A proline on a helix of the target, a bacterial PIN domain-containing protein, lay where the CDR1 and CDR3 loops of a nanobody met its surface. Beside it ran a leucine-rich hydrophobic patch with polar residues around the rim.

Target sequence: MNIIIDTHIFLWLLNGPSKIDKNYLQYLENTDNNIYLSSMSMVELIIKSSIGKLKVDFDIEQAANTMGLQVMPFDSKDALQLSKLPLHHKDPFDRMIIAQTISKNYSLISDDSKFKQYTANDLKLL

Starting nanobody: EVQLQESGGGLVQAGGSLRLSCAASGRTLTAPIMGWFRQAPGKEREFVAEINRYIGNTYYADSVKGRFTISRDNAKNTVYLQMNSLKPEDTAVYYCAALRAGSEDYGYWGQGTQVTVSS

Co-folded model of the target and the binder:
């Protein structure tokens, strides 16, 4: 299956792996699954680092490549899907990642309970 | 399903050098932290060094700091322990280990490789 991880799961895999829910490990460890990182996660990290909200002292693209993640560009079809999302919460990066997941018909790994609200909009939340 | 295989152990004179290798196989996405432990006869297993394979951070036990260097080759899925200025007290079985995501403990272990430092 094709799986997108959110920004939070990406950071935990990098530097806080004990925090990953064991139910996600069976998906992440399965070599038949393709694991993707949204380019919007990269934008989120870069912006938050530039305004002092996060310390990002590593090469994000190089880390993703070393992890075996494929970076997925956010495209116009993903943007059109975003316009159809209800406003259940306000984080624009979360909403962009959710929209991309729906647009690509992929599955999403996230520990954010607010994402469950989007399963009514065809979000495949694992 | 991470499997670890150590190599490079052996007999070396005090003051000498040795390089240990640990090859990881399987999907390692959920095992960013790898490390080395050692166990001398009649002693508890002790931490030696660890590395985060993705971002490069390293940590060392005080007893080896400045003498040992942990490094990585991500293309080969391999972690190295360069041991310099070896002492008889460094004699032990050296184990490679990996921290599995979802746990605070090292959950993957190799079989061990013997390092013997003669005086």
């Amino acid at each position: 299956m094709n799986i997108i991880i959110d920004t939070h799961i990406f950071l935990w895999l990098l530097n806080g792996p004990s925090k990953i829910d064991k139910n996600y490990l069976q998906y992440l460890e399965n070599t038949d699954n393709n694991i993707y990182l949204s380019s919007m996660s990269m934008v989120e990290l870069i912006i938050k680092s530039s305004i002092g909200k996060l310390k990002v002292d590593f090469d994000i693209e190089q880390a993703a490549n070393t992890m075996g993640l494929q970076v997925m560009p956010f495209d116009s079809k993903d943007a059109l899907q975003l316009s159809k999302l209800p406003l259940h919460h306000k984080d624009p990066f979360d909403r962009m990642i959710i929209a991309q997941t729906i647009s690509k018909n992929y599955s999403l790994i996230s520990d954010d309970s607010k994402f469950k609200q989007y399963t009514a909009n065809d979000l495949k939340l694992l | 399903e991470v499997q670890l295989q150590e190599s490079g152990g052996g007999l070396v004179q005090a003051g000498g050098s040795l390089r240990l290798s640990c090859a990881a196989s399987g999907r390692t996405l959920t095992a960013p932290i790898m490390g080395w432990f050692r166990q001398a006869p009649g002693k508890e297993r002790e931490f030696v060094a660890e590395i985060n394979r993705y971002i490069g951070n390293t940590y060392y036990a005080d007893s080896v700091k400045g003498r040992f260097t942990i490094s990585r080759d991500n293309a080969k899925n391999t972690v190295y322990l360069q041991m310099n200025s070896l002492k008889p007290e460094d004699t032990a079985v050296y184990y490679c280990a990996a921290l599995r995501a979802g746990s605070e403990d090292y959950g993957y272990w190799g079989q061990g490789t013997q390092v013997t430092v003669s005086s």

However plausible, the structures and binding effects described here were computed, not measured. Numbering is sequential along each chain and follows no antibody scheme.

That proline, target P17, was initially touched by binder P32, L99, A101 and G102. In CDR1, binder L29 reached into the hydrophobic patch, and R27 hydrogen-bonded to the backbone of target L28 and N33. CDR2 lay against target L14, F58, T66 and M67. Each candidate was made from the current lead, at first the starting nanobody, and every change refers to the binder.

The first candidate carried S103D in CDR3, where the serine only grazed target S18. It was a comparable predicted binder, and the change was not kept. The aspartate formed a salt bridge with target K22, but exposed charge pairs compete with water, which may explain the lack of benefit.

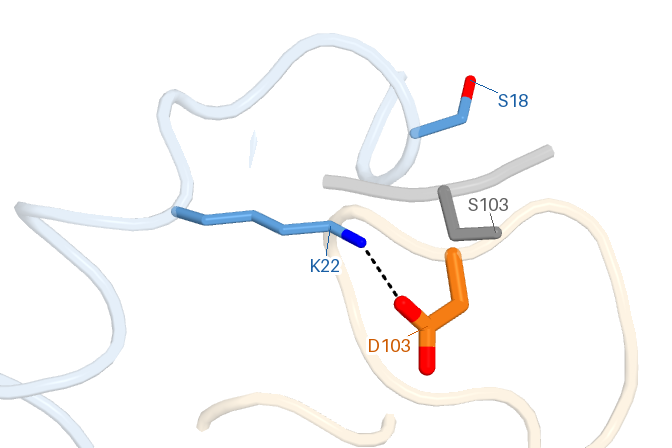
S103D near target S18 and K22, with the old side chain in gray, the new one in orange and target residues in blue. Dashes in these pictures mark polar contacts in a single prediction; the text follows the consensus of the predictions, so the two can differ.

P32L replaced the CDR1 proline that rested against target P17. The result was a far poorer predicted binder, with no reliable pose to inspect. Proline is compact and restricts the backbone, so leucine may have disturbed either the fit or the shape of the loop.

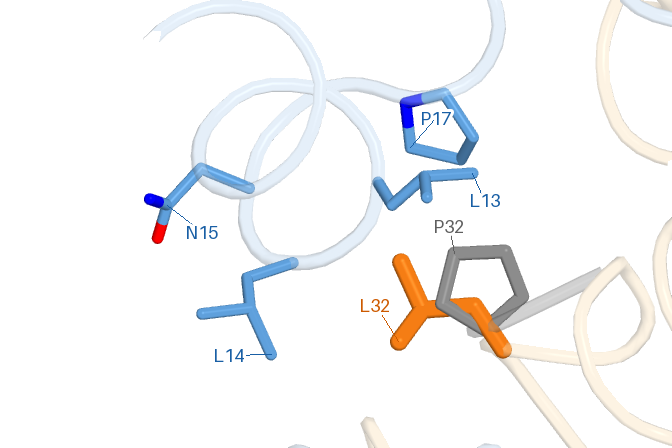
P32L with target L13, L14, N15 and P17.

T30Q and A101S came together. Binder T30 had touched target L25, L28 and E29, hydrogen-bonding to the last, while A101 lay against target P17. This candidate was a poorer predicted binder. Its placement was uncertain, and the effect of a longer side chain at 30 could not be separated from that of a polar one at 101.

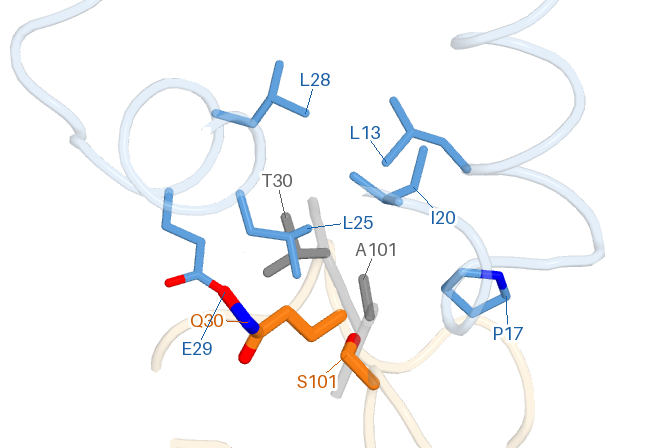
T30Q and A101S among target P17, L25, L28 and E29.

A101F put an aromatic ring in place of that same alanine beside target P17, and gave a poorer predicted binder. The phenylalanine reached target L13, P17, I20, L25 and L28, and binder P32 gained target L14. However, binder L29 lost target L13, I35 and L69. The ring probably made its contacts by shifting CDR1 out of place, a reminder to judge a change across the whole interface.

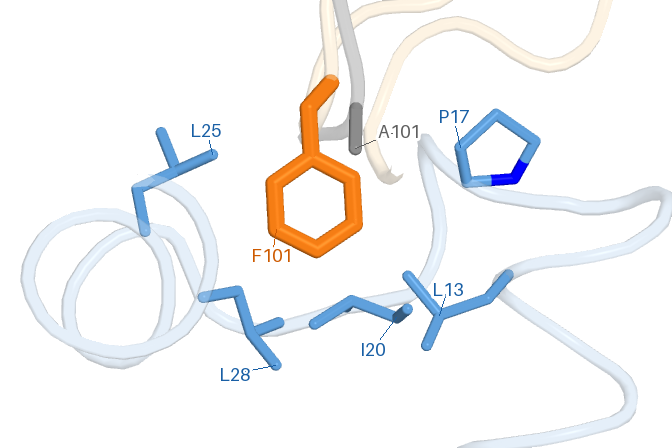
A101F with target L13, P17, I20, L25 and L28.

P32Y and G102E altered two neighbours of target P17: the proline had leaned on it, and the glycine had shared a backbone hydrogen bond with it. Together they made a far poorer predicted binder that could not be placed with confidence. Bulk at 32 was a reasonable suspect after P32L, though the glutamate may also have contributed.

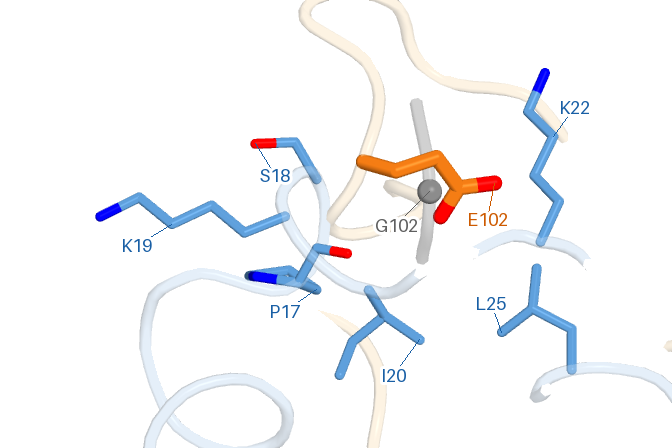
G102E, with the variant laid onto the earlier design's pose, near target P17, S18, K22 and L25.

In CDR2, N52V replaced an asparagine that hydrogen-bonded to the backbone of target L14. The candidate was a poorer predicted binder and lacked a dependable pose. A valine side chain cannot make that bond, which was the likely cost.

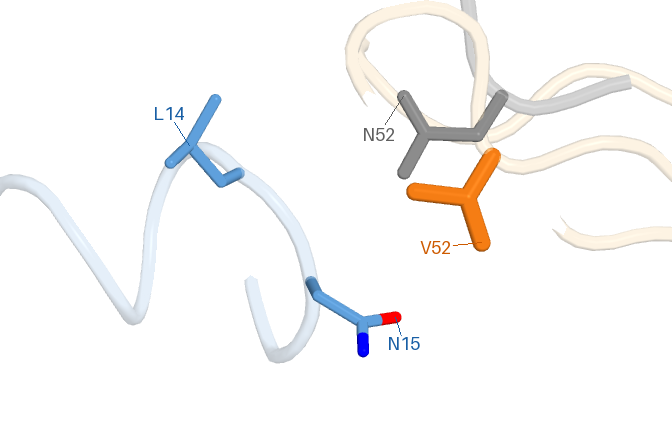
N52V beside target L14 and N15.

G102N changed only the glycine whose backbone bonded to target P17. As a predicted binder it was about level with the current lead, which stayed in place. The asparagine and binder A101 both met target L25, and binder P32 gained target L14, but the salt bridge from binder R100 to target E29 disappeared. Gains and losses may have cancelled.

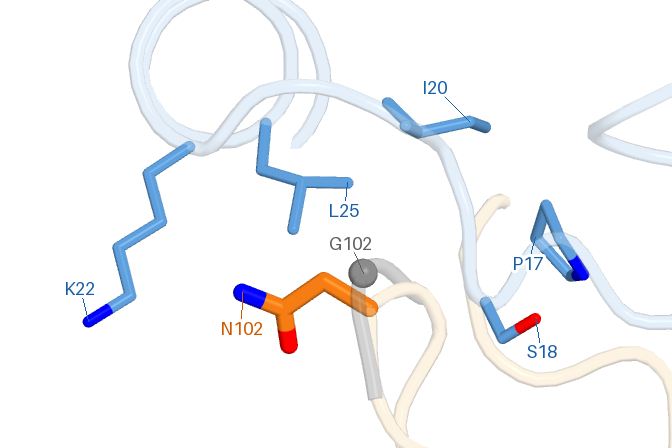
G102N with target P17, S18, I20, K22 and L25.

I55S exchanged the CDR2 isoleucine lying against target F58 for a small polar residue. A far poorer predicted binder resulted. No trustworthy pose emerged, but the size of the drop suggested that hydrophobic cover for the target's ring mattered.

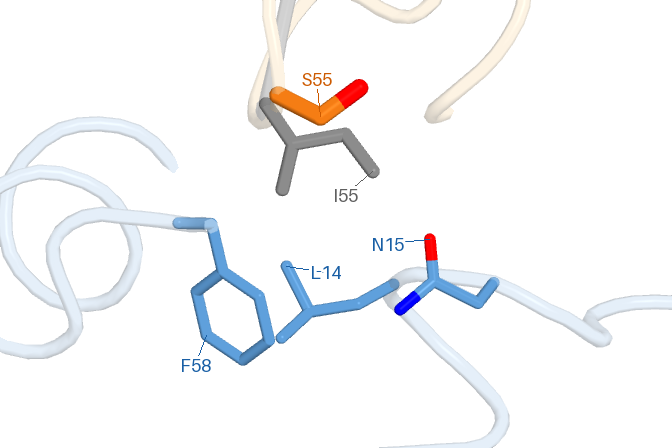
I55S near target L14, N15 and F58.

P32F placed a phenylalanine where the binder's proline had met target P17. This was a far poorer predicted binder, with no settled placement. Because the change stood alone, it showed that an aromatic residue here was enough to do harm, perhaps through crowding or lost loop rigidity.

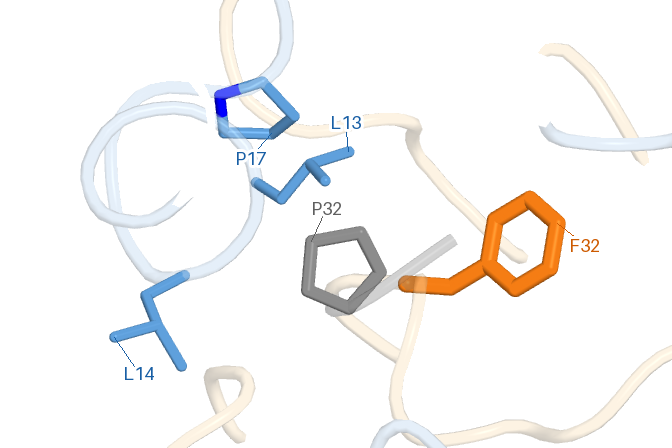
P32F, laid onto the earlier design's pose, with target L13, L14 and P17.

The next candidate combined P32I, at the same contact with target P17, and G107A, at a CDR3 position with no lasting target contact. It was a poorer predicted binder. The isoleucine touched target L13 as well as P17, while the alanine stayed out of the interface. These contacts did not explain the decline, and either change might have affected loop shape.

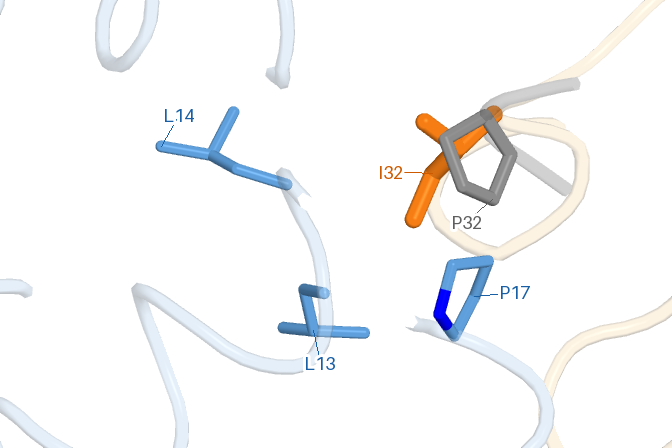
P32I beside target L13, L14 and P17.

Y54F and N57D were both in CDR2. The tyrosine had lain against target L14, T66 and M67, whereas the asparagine had no regular partner on the target. This candidate was a better predicted binder and became the current lead, carrying both changes forward. F54 kept the tyrosine's contacts and D57 still made no steady ones, while binder I55 gained target N15 and binder E104 gained target S18. Removing a hydroxyl may have suited this largely nonpolar surface, but neither change was tested alone.

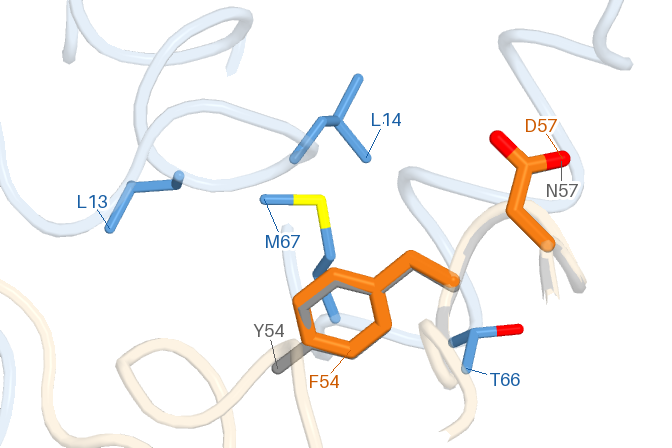
Y54F and N57D with target L13, L14, T66 and M67.

S103D was then tried on this background, where the serine brushed target P17 and S18. The candidate was neither a better nor a poorer predicted binder, and was set aside. The salt bridge to target K22 formed again, but the newly gained contacts with target N15 and S18 were lost, as was a hydrogen bond from binder R27 to the backbone of target N30. The charge pair again seemed to offer no net advantage.

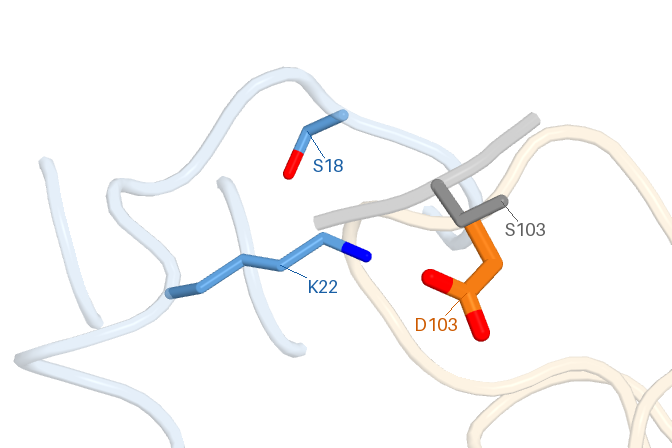
S103D beside target S18 and K22.

F54Y restored the hydroxyl on the ring facing target L14, T66 and M67, while I55E put a charge where isoleucine had touched target N15 and F58. The pair produced a far poorer predicted binder whose pose was unresolved. Tyrosine had been accommodated at the start, so glutamate beside a hydrophobic ring was the likelier cause, although it was not isolated.

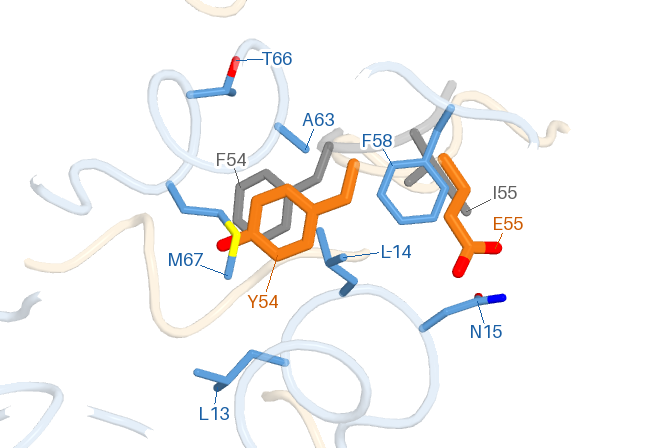
F54Y and I55E, laid onto the earlier design's pose, with target L14, N15, F58, T66 and M67.

F54L and G102K replaced the ring on target L14, T66 and M67 and the glycine bonded to target P17. This too was a far poorer predicted binder, and no convincing complex was found. Leucine may have covered the patch less well, or lysine may have been repelled by target K22.

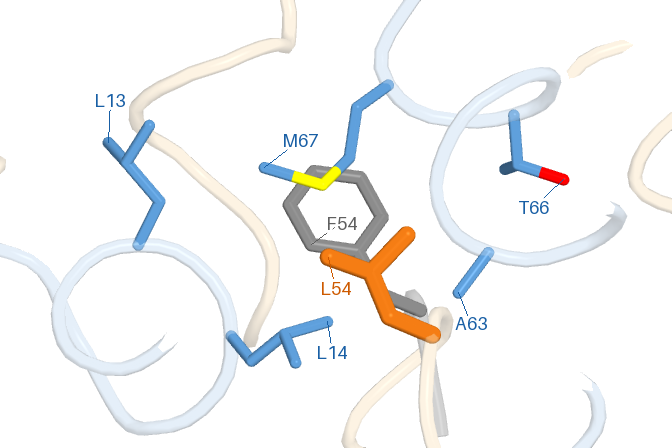
F54L among target L13, L14, A63, T66 and M67.

I55N swapped the isoleucine touching target N15 and F58 for a polar residue of similar size. It yielded a poorer predicted binder. The asparagine hydrogen-bonded to target N15 but left F58, while binder L99 lost target P17 and binder E104 lost target S18. The new bond apparently did not repay the lost packing, consistent with the serine and glutamate candidates.

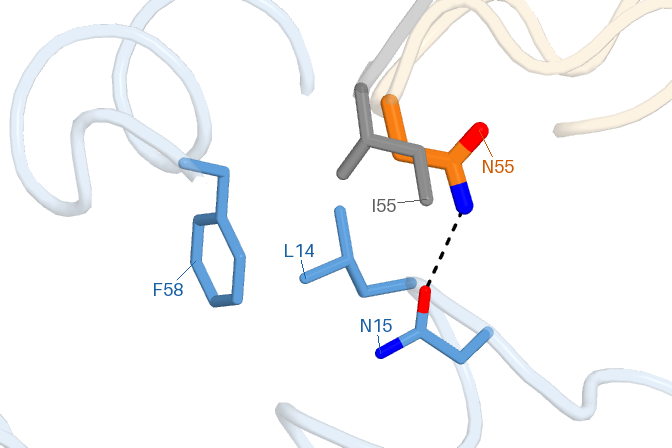
I55N with target L14, N15 and F58.

G102P put the most constrained residue in place of the flexible glycine that bonded to the backbone of target P17. The outcome was a better predicted binder, which became the current lead. The proline lay against target K22 and L25. Binder P32 gained target L14, and binder N52 and N74 formed hydrogen bonds to target N15 and T66, respectively. In exchange, binder T30 lost target L28, binder A101 lost target I20, and binder R100 lost its salt bridge to target E29. Since G102N had also reached target L25 without benefit, a stiffer loop was a plausible part of the explanation.

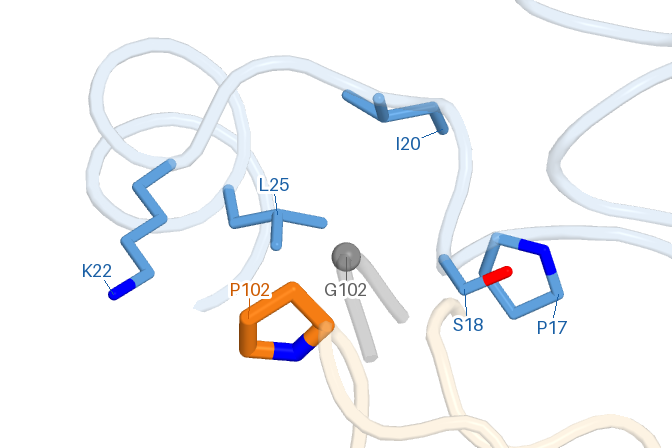
G102P near target P17, S18, I20, K22 and L25.

L29I moved the branch point of the CDR1 side chain nestled among target L13, L28, I35, M67 and L69. This candidate was a better predicted binder, and the change was kept. Isoleucine retained those partners except I35, and the bond from binder N52 to target N15 was lost. The contacts did not account for the gain, though branching nearer the backbone may have suited the loop.

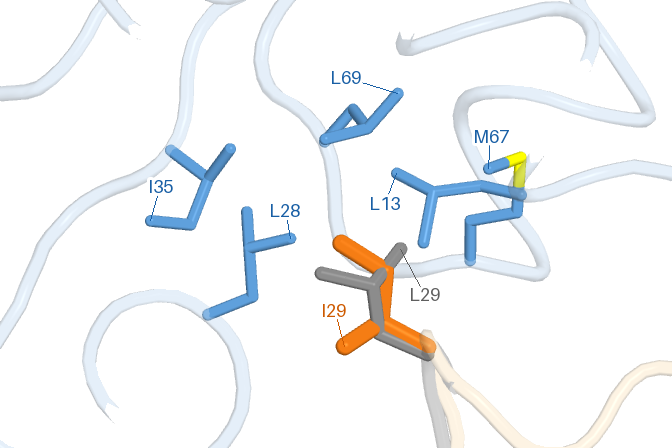
L29I among target L13, L28, I35, M67 and L69.

The best design overall thus carried L29I, Y54F, N57D and G102P. It was a far better predicted binder than the starting nanobody, and its interface was modelled with confidence.

Final nanobody: EVQLQESGGGLVQAGGSLRLSCAASGRTITAPIMGWFRQAPGKEREFVAEINRFIGDTYYADSVKGRFTISRDNAKNTVYLQMNSLKPEDTAVYYCAALRAPSEDYGYWGQGTQVTVSS

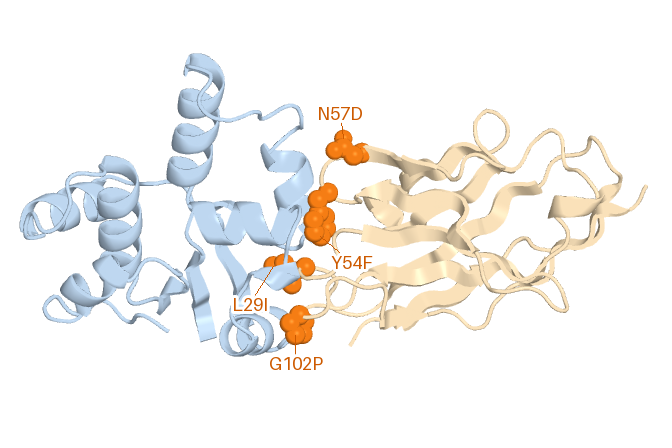
The whole final complex, with the target in pale blue, the binder in pale orange and the side chains that differ from the start as orange spheres.

For this target, the predictions favored well-fitted hydrophobic side chains: isoleucine at binder 29 against target L13, L28, M67 and L69, phenylalanine at 54 (introduced alongside D57) against target L14, T66 and M67, and isoleucine at 55 against target F58. Around target P17 and L25 they favored compact residues, with proline at binder 32 and 102 and alanine at 101. Binder N52 appeared worth keeping for its bond to the target backbone. R27, T30 and N74 also supplied hydrogen bonds, though none was tested on its own. The predictions argued against enlarging binder 32, putting a large ring at 101 or making 55 polar, and they gave no reward for a salt bridge from 103 to target K22.